Designing a nanobody against a FecR domain protein

A phenylalanine sits on a strand of the target, beside leucine and valine side chains and a run of backbone open to hydrogen bonding. The target is a FecR domain-containing protein from unclassified Acidobacteriota, and the binder is a nanobody. None of these binders has been made or assayed; structures and outcomes alike are computed.

Target sequence: MTSIQPATVPSAAVLSTWQSHTWDNGISLTQVSALDRVFVRTRNSLYEIIVSSPASGDVLVRGGEFFPEFTSARVAGATLGGSFLKLRSIHVGFRLELSLGQSFVLTSPVERIDVATDVSVSG

Starting nanobody: QVQLQESGGGLVQAGGSLRLSCAASGTIGKGDELGWYRQAPGKEREFVAAISSDGDTKYADSVKGRFTISRDNAKNTVYLQMNSLKPEDTAVYYCAVTKRPGNSDVIIYYWGQGTQVTVSS

Structure prediction before any mutation:
Amino acid sequence: MTSIQPATVPSAAVLSTWQSHTWDNGISLTQVSALDRVFVRTRNSLYEIIVSSPASGDVLVRGGEFFPEFTSARVAGATLGGSFLKLRSIHVGFRLELSLGQSFVLTSPVERIDVATDVSVSG
Amino acid sequence: QVQLQESGGGLVQAGGSLRLSCAASGTIGKGDELGWYRQAPGKEREFVAAISSDGDTKYADSVKGRFTISRDNAKNTVYLQMNSLKPEDTAVYYCAVTKRPGNSDVIIYYWGQGTQVTVSS
């Protein structure tokens, strides 16, 4: 299990802050395997994410009060709630944006990311 | 379960005006916010304006003084009056509803399909 802990986070989502950020405290969905489990701890909730398609960011998400059962969604990316979005990724200190068709859901800021890469045949 | 339909976009010369409309179907409750965002080709989406159920407004600095957001609660419709348009205002404009469910970690955005605004010099 890979755990990603908090690091320096921009205080505001402005172009200069966004461009200078190193993006080394998170994951890109394109870098994980299908059916990997990603656990995302936010300030207020815990989300369990099963990666259905790493290339598209399609997932099943469960957690918090909003997702009582696994729900189809797409990881849109990491954001501070403004205009900027780091695509197809989850980063500590940023809100997770999930796409649900014509709606988007933003979590509270992410505090911790754990990736469970279970490659056993128990599958 | 909110559906949004934008209209009123088009081609206009710099210095001109357009009025965008957005009809919302479904439930818009207290605490829900109606707004406009825009996205130019190759750029990230950008906040433009928002209006609360109580009529409080917010604007991006780039549009303050030129754009006015308003709503008609009886028609469940939000408007964006865009005056003194500049070529940099060229974008697809999206109507949005923001919901903040109680006892929830999340903020939910519903988006329309967008309407194109093109400002020629």
């Amino acid at each position: 299990m890979t755990s990603i802990q908090p690091a320096t986070v921009p205080s505001a989502a402005v172009l200069s802050t966004w461009q200078s950020h190193t993006w080394d405290n998170g994951i890109s969905l394109t870098q994980v395997s299908a059916l990997d489990r990603v656990f995302v701890r936010t300030r207020n909730s815990l989300y369990e994410i099963i990666v259905s398609s790493p290339a598209s960011g399609d997932v099943l998400v469960r957690g918090g009060e909003f997702f009582p059962e696994f729900t189809s969604a797409r990881v849109a990316g990491a954001t501070l709630g403004g205009s900027f979005l780091k695509l197809r990724s989850i980063h500590v200190g940023f809100r997770l944006e999930l796409s649900l068709g014509q709606s988007f859901v933003l979590t509270s800021p992410v505090e911790r990311i754990d990736v469970a890469t279970d490659v056993s045949v128990s599958g | 379960q909110v559906q949004l339909q934008e209209s009123g976009g088009g081609l206009v010369q710099a210095g001109g005006s357009l009025r965008l409309s957005c009809a919302a179907s479904g439930t818009i409750g207290k605490g829900d916010e109606l707004g406009w965002y825009r996205q130019a080709p190759g750029k990230e989406r950008e906040f433009v304006a928002a209006i609360s159920s109580d009529g409080d407004t917010k604007y991006a600095d780039s549009v303050k003084g030129r754009f006015t957001i308003s709503r008609d609660n009886a028609k469940n419709t939000v408007y964006l009056q865009m005056n003194s348009l500049k070529p940099e205002d060229t974008a697809v404009y999206y109507c949005a509803v923001t919901k903040r469910p109680g006892n929830s970690d999340v903020i939910i955005y519903y988006w329309g399909q967008g309407t194109q605004v093109t400002v020629s010099s």

Numbering runs sequentially along each chain, without an antibody scheme. The binder's CDR3 loop pairs backbone to backbone with the strand carrying the target's Phe104, while framework Arg45 forms a salt bridge with the target's Glu97. Every swap is in the binder, and each design is compared with the working design, the best so far.

The first design combines Asn103→Gln and Tyr109→His in CDR3. Asn103 grazes the target's Glu65, while Tyr109 bonds to the backbone of its Phe104 and rests against Phe104 and Leu106. Predicted binding is weaker, and no reliable pose emerges. Polar histidine may suit that hydrophobic pair poorly, though either swap could be responsible.

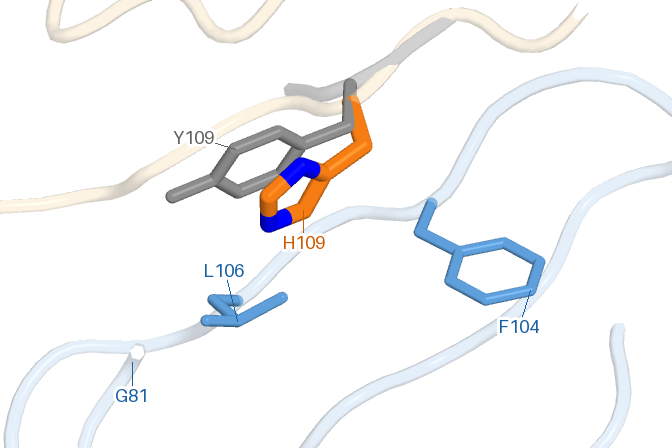
Tyr109→His near the target's Gly81, Phe104 and Leu106, with the old side chain gray, the new one orange and target residues blue. These views use one predicted model apiece and draw its polar contacts as dashes; the text follows the consensus of the predictions, so the two can differ.

Next come Asn103→Asp and Asp105→Phe. Asn103 has only its light contact, but Asp105 hydrogen-bonds to the target's Thr42, Asn44, Tyr47 and Ser108. The pair comes out behind in the prediction, with its placement uncertain. Phenylalanine cannot make those side-chain bonds, a plausible cost.

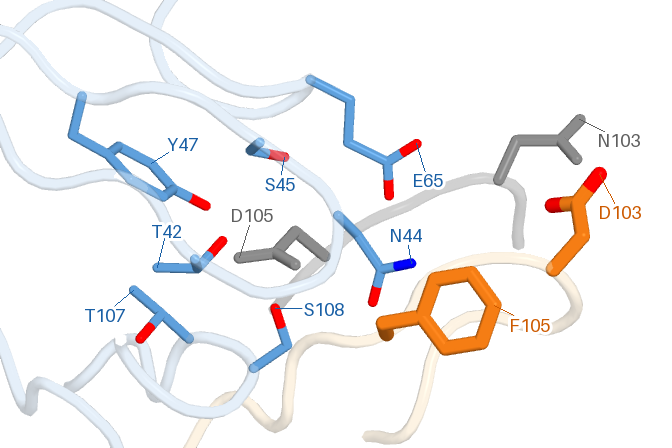
Asp105→Phe and Asn103→Asp with the target's Thr42, Asn44, Tyr47, Glu65 and Ser108.

Ile108→His and Tyr109→Phe alter neighbors: Ile108 lies against the target's Phe66 and Val105, and Tyr109 against its Phe104 and Leu106. Predicted affinity is higher, and this becomes the working design. Phe109 keeps the tyrosine's contacts. His108 keeps the isoleucine's and adds packing and a hydrogen bond with the target's Ser103. A ring that can both pack and bond seems suited to this mixed surface, but the swaps share the credit.

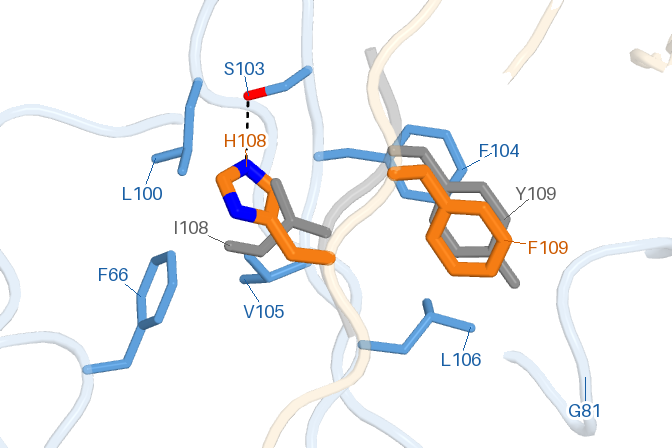
Ile108→His and Tyr109→Phe with the target's Phe66, Ser103, Phe104, Val105 and Leu106.

His108→Trp and Phe109→Tyr revisit those residues and their contacts along the target's strand. The design is predicted to bind much worse and has no dependable pose. Since tyrosine was accommodated at the start, the bulky tryptophan is the likelier culprit.

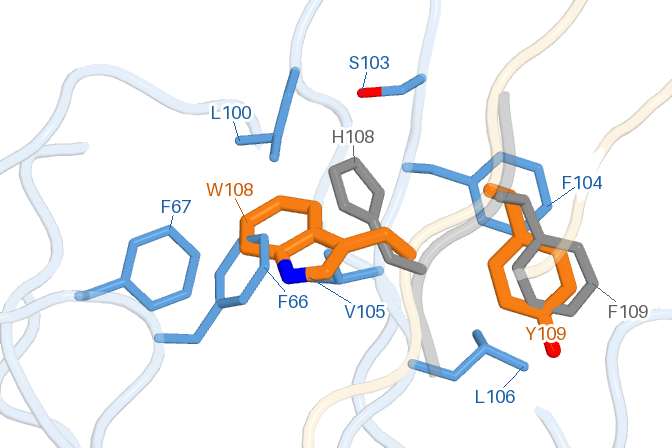
His108→Trp and Phe109→Tyr, overlaid on the earlier pose, with the target's Phe66, Ser103, Phe104 and Val105.

Leu34→Phe changes a CDR1 residue with no steady target contact, and Phe109→Gly removes the ring lying on the target's Phe104 and Leu106. Together they are predicted to stabilize the complex, and both are carried forward. Phe34 makes no steady contact either. Gly109 keeps the backbone bond, and the binder's Thr98 now packs against Phe104, perhaps using the vacated space. Asp105 trades its bonds to the target's Thr42 and Asn44 for one to Ser45. Neither swap's effect is isolated.

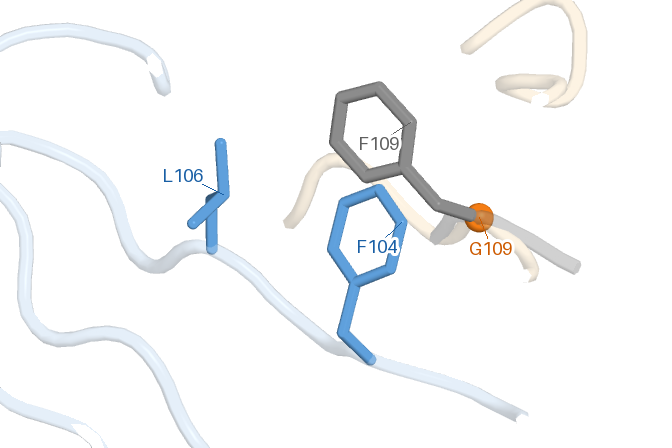
Phe109→Gly with the target's Phe104 and Leu106.

Thr98→Ser and Gly109→Arg involve residues that meet the target's Phe104, by packing and backbone bonding respectively. Predicted binding is far weaker, and the pose is unresolved. Serine lacks threonine's methyl group, and arginine may crowd a hydrophobic spot with charge.

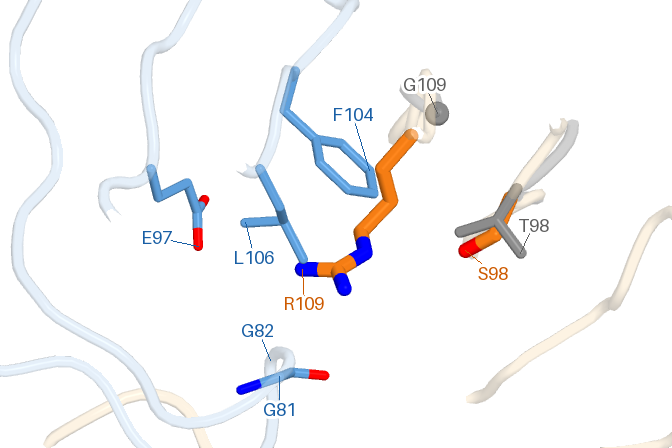
Thr98→Ser and Gly109→Arg, overlaid on the earlier pose, near the target's Glu97, Phe104 and Leu106.

Asp105→Asn removes the charge from a residue now bonded to the target's Ser45, Tyr47 and Glu65 backbone. Predicted affinity is lower. Asn105 bonds to the target's Arg95 instead, while the binder's Val106 loses the target's Val105 and His108 loses its hydrogen bond. The carboxylate may help hold the loop in position.

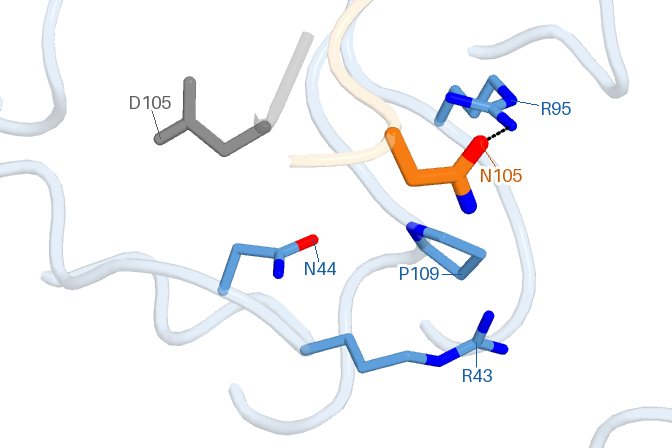
Asp105→Asn, with the old binder overlaid on the new pose, near the target's Arg43, Asn44 and Arg95.

Val106→Ile is paired with Gly109→Lys. Val106 nestles against the target's Phe66, Val105 and Leu106, and Gly109 bonds to its Phe104 backbone. This design falls far behind in the prediction, without a trustworthy pose. A long cation at 109 is again suspect, although the larger isoleucine could contribute.

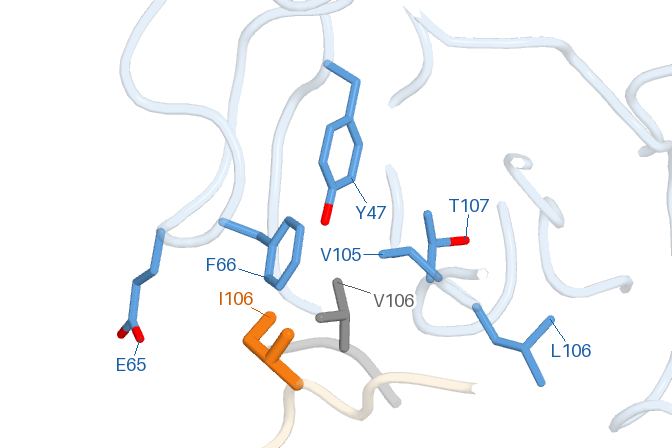
Val106→Ile, overlaid on the earlier pose, with the target's Phe66, Val105 and Leu106.

Val97→Phe and Ile107→Arg replace a CDR3 residue that brushes the target's Phe104 and one that pairs with its Leu106 backbone. The swaps are predicted to destabilize the complex greatly. Phe97 still only brushes Phe104. Arg107 keeps the pairing and packs on Leu106, but sits near the target's Arg95, where repulsion is likely. The binder's Thr98 also loses its packing.

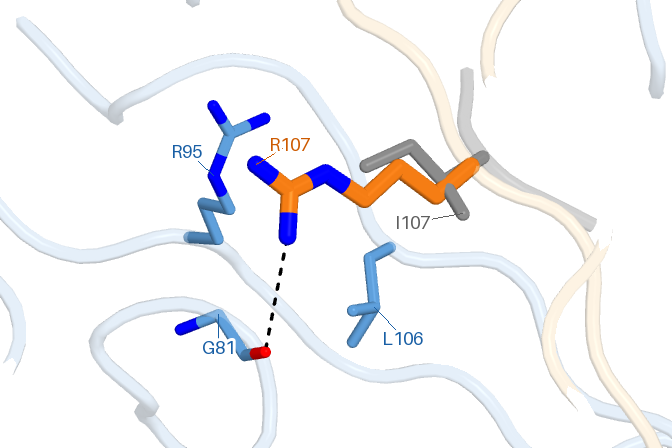
Ile107→Arg with the target's Gly81, Arg95 and Leu106.

With Ile107→Leu and His108→Phe, the old contacts are Ile107's backbone pairing and His108's hold on the target's Phe66 and Ser103. The design is predicted to bind worse. Both new side chains add packing along the strand, but the pose shifts, Thr98 leaves the target's Phe104, and phenylalanine cannot hydrogen-bond to Ser103. The added packing apparently does not repay these losses.

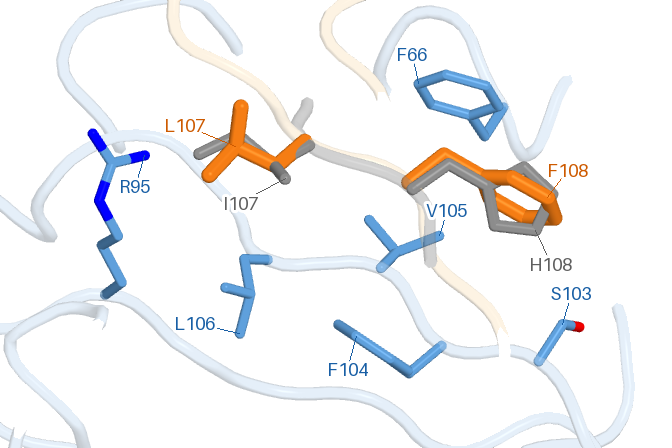
Ile107→Leu and His108→Phe with the target's Phe66, Ser103, Phe104, Val105 and Leu106.

Thr98→Gly and Asp105→Ser shrink the side chains that meet the target's Phe104 and its Ser45 and Tyr47, respectively. Predicted affinity is much lower, and no clear pose is found. Losing a packing contact and a carboxylate together may leave the loop poorly supported.

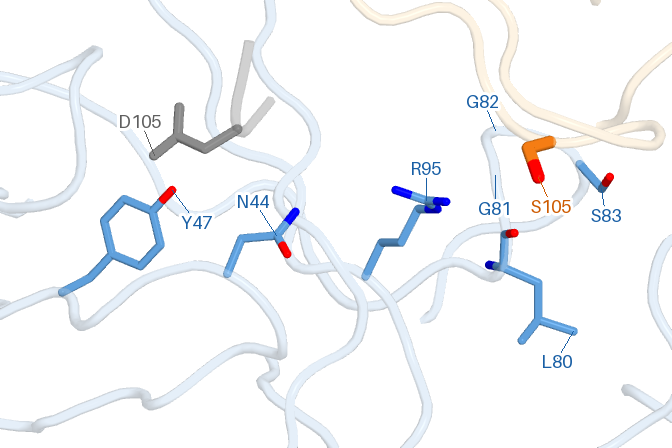
Asp105→Ser, overlaid on the earlier pose, near the target's Asn44, Tyr47 and Arg95.

Val97→Ala and Tyr110→Arg alter the light touch on the target's Phe104 and a ring resting on its Ser103. The prediction puts this design far behind. Ala97 makes no steady contact, and Arg110 hydrogen-bonds to Ser103. Asp105 leaves its partners for salt bridges with the target's Arg43 and Arg95, and Val106 loses some packing. The new polar contacts seem not to offset the rearrangement.

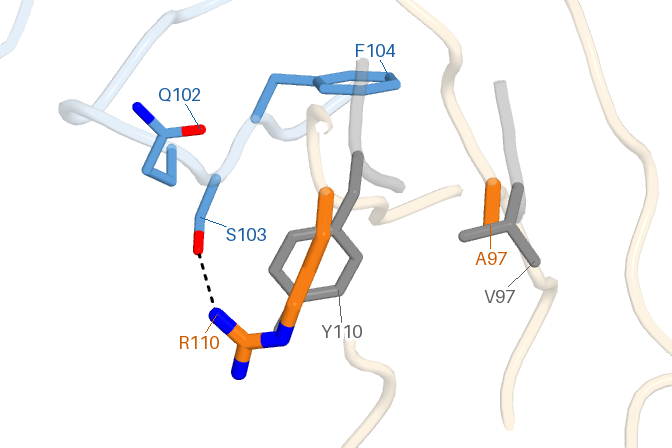
Tyr110→Arg and Val97→Ala with the target's Gln102, Ser103 and Phe104.

Asp105→Glu keeps the charge but lengthens the side chain that bonds to the target's Ser45 and Tyr47. Predicted binding is much weaker. Glu105 forms a salt bridge with the target's Arg43, the pose shifts, and Val106 and His108 lose the same contacts as with asparagine. Charge alone is evidently insufficient, so length probably matters too.

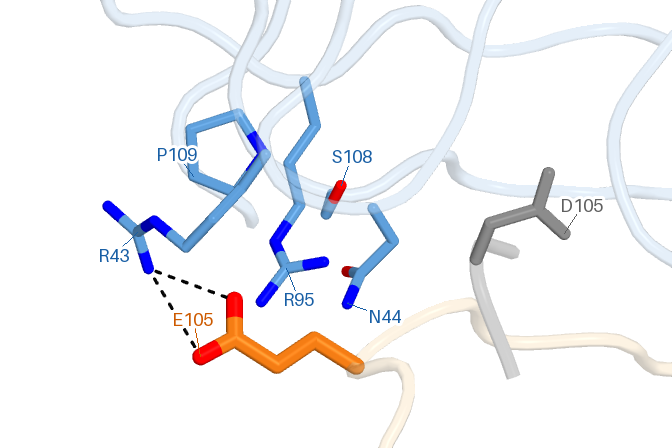
Asp105→Glu, with the old binder overlaid on the new pose, near the target's Arg43, Arg95 and Ser108.

Tyr110→Lys, by itself, replaces the ring lying on the target's Ser103. It is predicted to destabilize the complex. Lys110 only skims the target's Gln102, Ser103 and Phe104, while Asp105 again moves toward Arg95 and Val106 loses packing. The flat ring may steady the loop better than a flexible cation does.

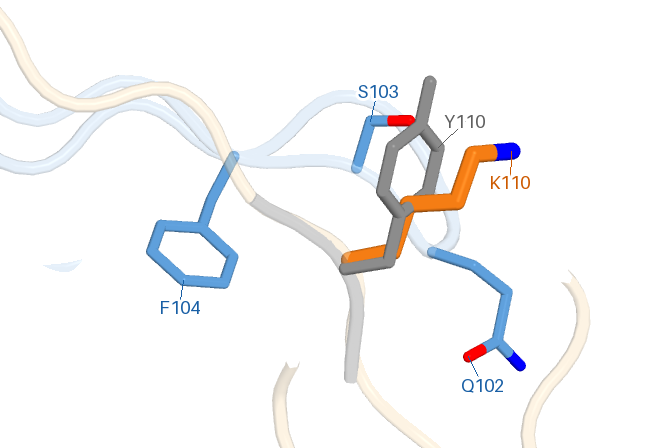
Tyr110→Lys with the target's Gln102, Ser103 and Phe104.

Gly109→Ala and Tyr110→Phe add a methyl where the binder pairs with the target's Phe104 and remove a hydroxyl from the ring on its Ser103. Predicted affinity is far lower, with no settled pose. The methyl might crowd Thr98, or the hydroxyl might matter; the known contacts cannot decide.

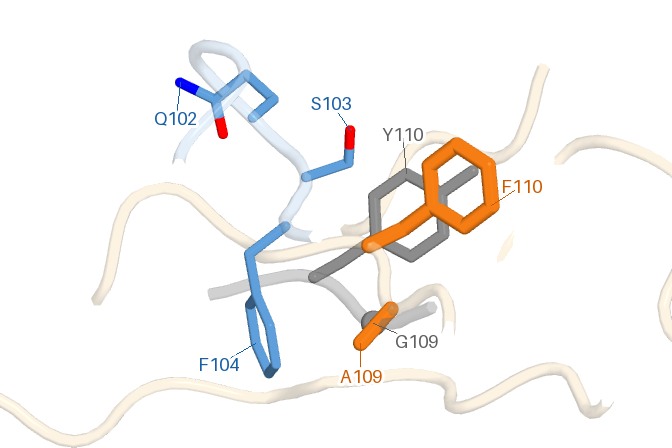
Gly109→Ala and Tyr110→Phe with the target's Gln102, Ser103 and Phe104.

Ser104→Tyr and Val106→Trp enlarge a residue grazing the target's Glu65 and one tucked against its Phe66, Val105 and Leu106. The result is predicted to bind far worse. The pose shifts, Tyr104 finds no steady partner, and Trp106 retains only Phe66, suggesting that it is too large for the valine's place.

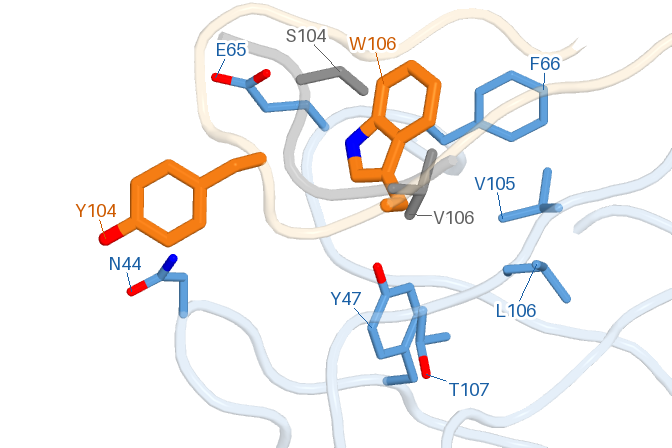
Val106→Trp and Ser104→Tyr with the target's Glu65, Phe66, Val105 and Leu106.

Lys99→Arg changes a CDR3 residue with no steady target contact. It comes out ahead in the prediction and is kept. Arg99 has no steady contact either, but framework Glu44 gains a bond to the target's Leu85 backbone, and Arg45 packs against its Gly82. Meanwhile the binder's Arg100 nears the target's like-charged Arg95, and Asp105 loses its bond to Ser45. The effect appears indirect, and the contacts do not establish its cause.

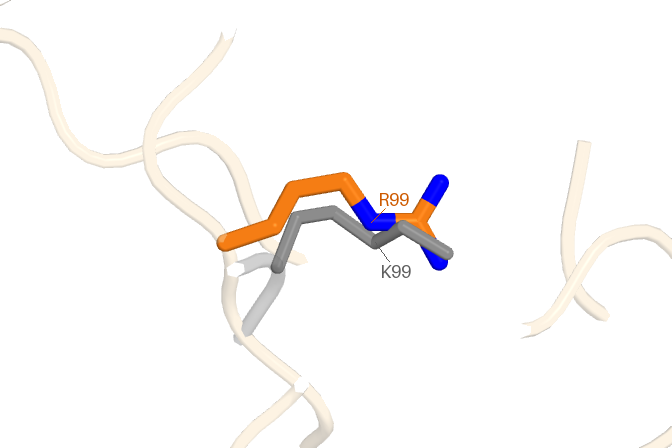
Lys99→Arg, with no target residue close enough to be drawn.

This design is the best overall, carrying Leu34→Phe, Lys99→Arg, Ile108→His and Tyr109→Gly. Its predicted binding is far stronger than the starting nanobody's, and its interface is modelled with confidence.

Final nanobody: QVQLQESGGGLVQAGGSLRLSCAASGTIGKGDEFGWYRQAPGKEREFVAAISSDGDTKYADSVKGRFTISRDNAKNTVYLQMNSLKPEDTAVYYCAVTRRPGNSDVIHGYWGQGTQVTVSS

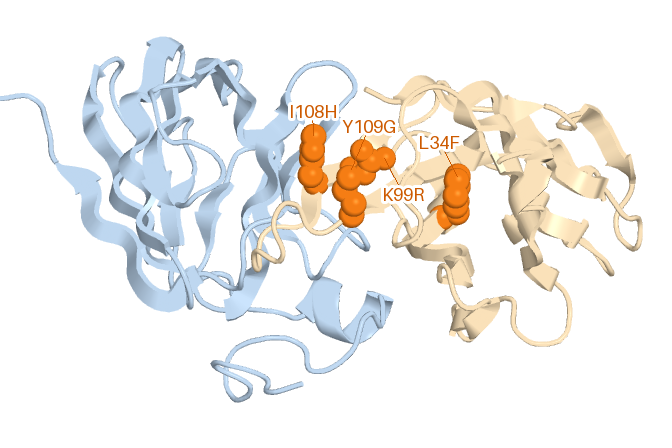
The final complex, with the target pale blue, the binder pale orange and side chains that differ from the start as orange spheres.

The predictions favor a binder whose positions 107, 109 and 111 pair with the backbone of the target's Leu106, Phe104 and Gln102. Around that pairing they favor a compact valine at 106 against the target's Phe66 and Val105, histidine at 108 to pack and bond with its Ser103, and tyrosine at 110. Glycine at 109 goes with Thr98 and Trp111 covering the target's Phe104. Aspartate is preferred at 105, although its partners vary and it finally just packs against the target's Asn44. Framework Glu44 and Arg45 form a second patch, reaching the target's Trp18, Phe84 and Glu97, and arginine is favored at 99 without a steady contact of its own.

The predictions argue against replacing Asp105, even conservatively, and against lysine at 110. With less certainty, because those swaps came in pairs, they also argue against tryptophan at 106 or 108 and positive charge at 107 or 109. New salt bridges are no advantage in these models when they come at the cost of packing along the target's strand.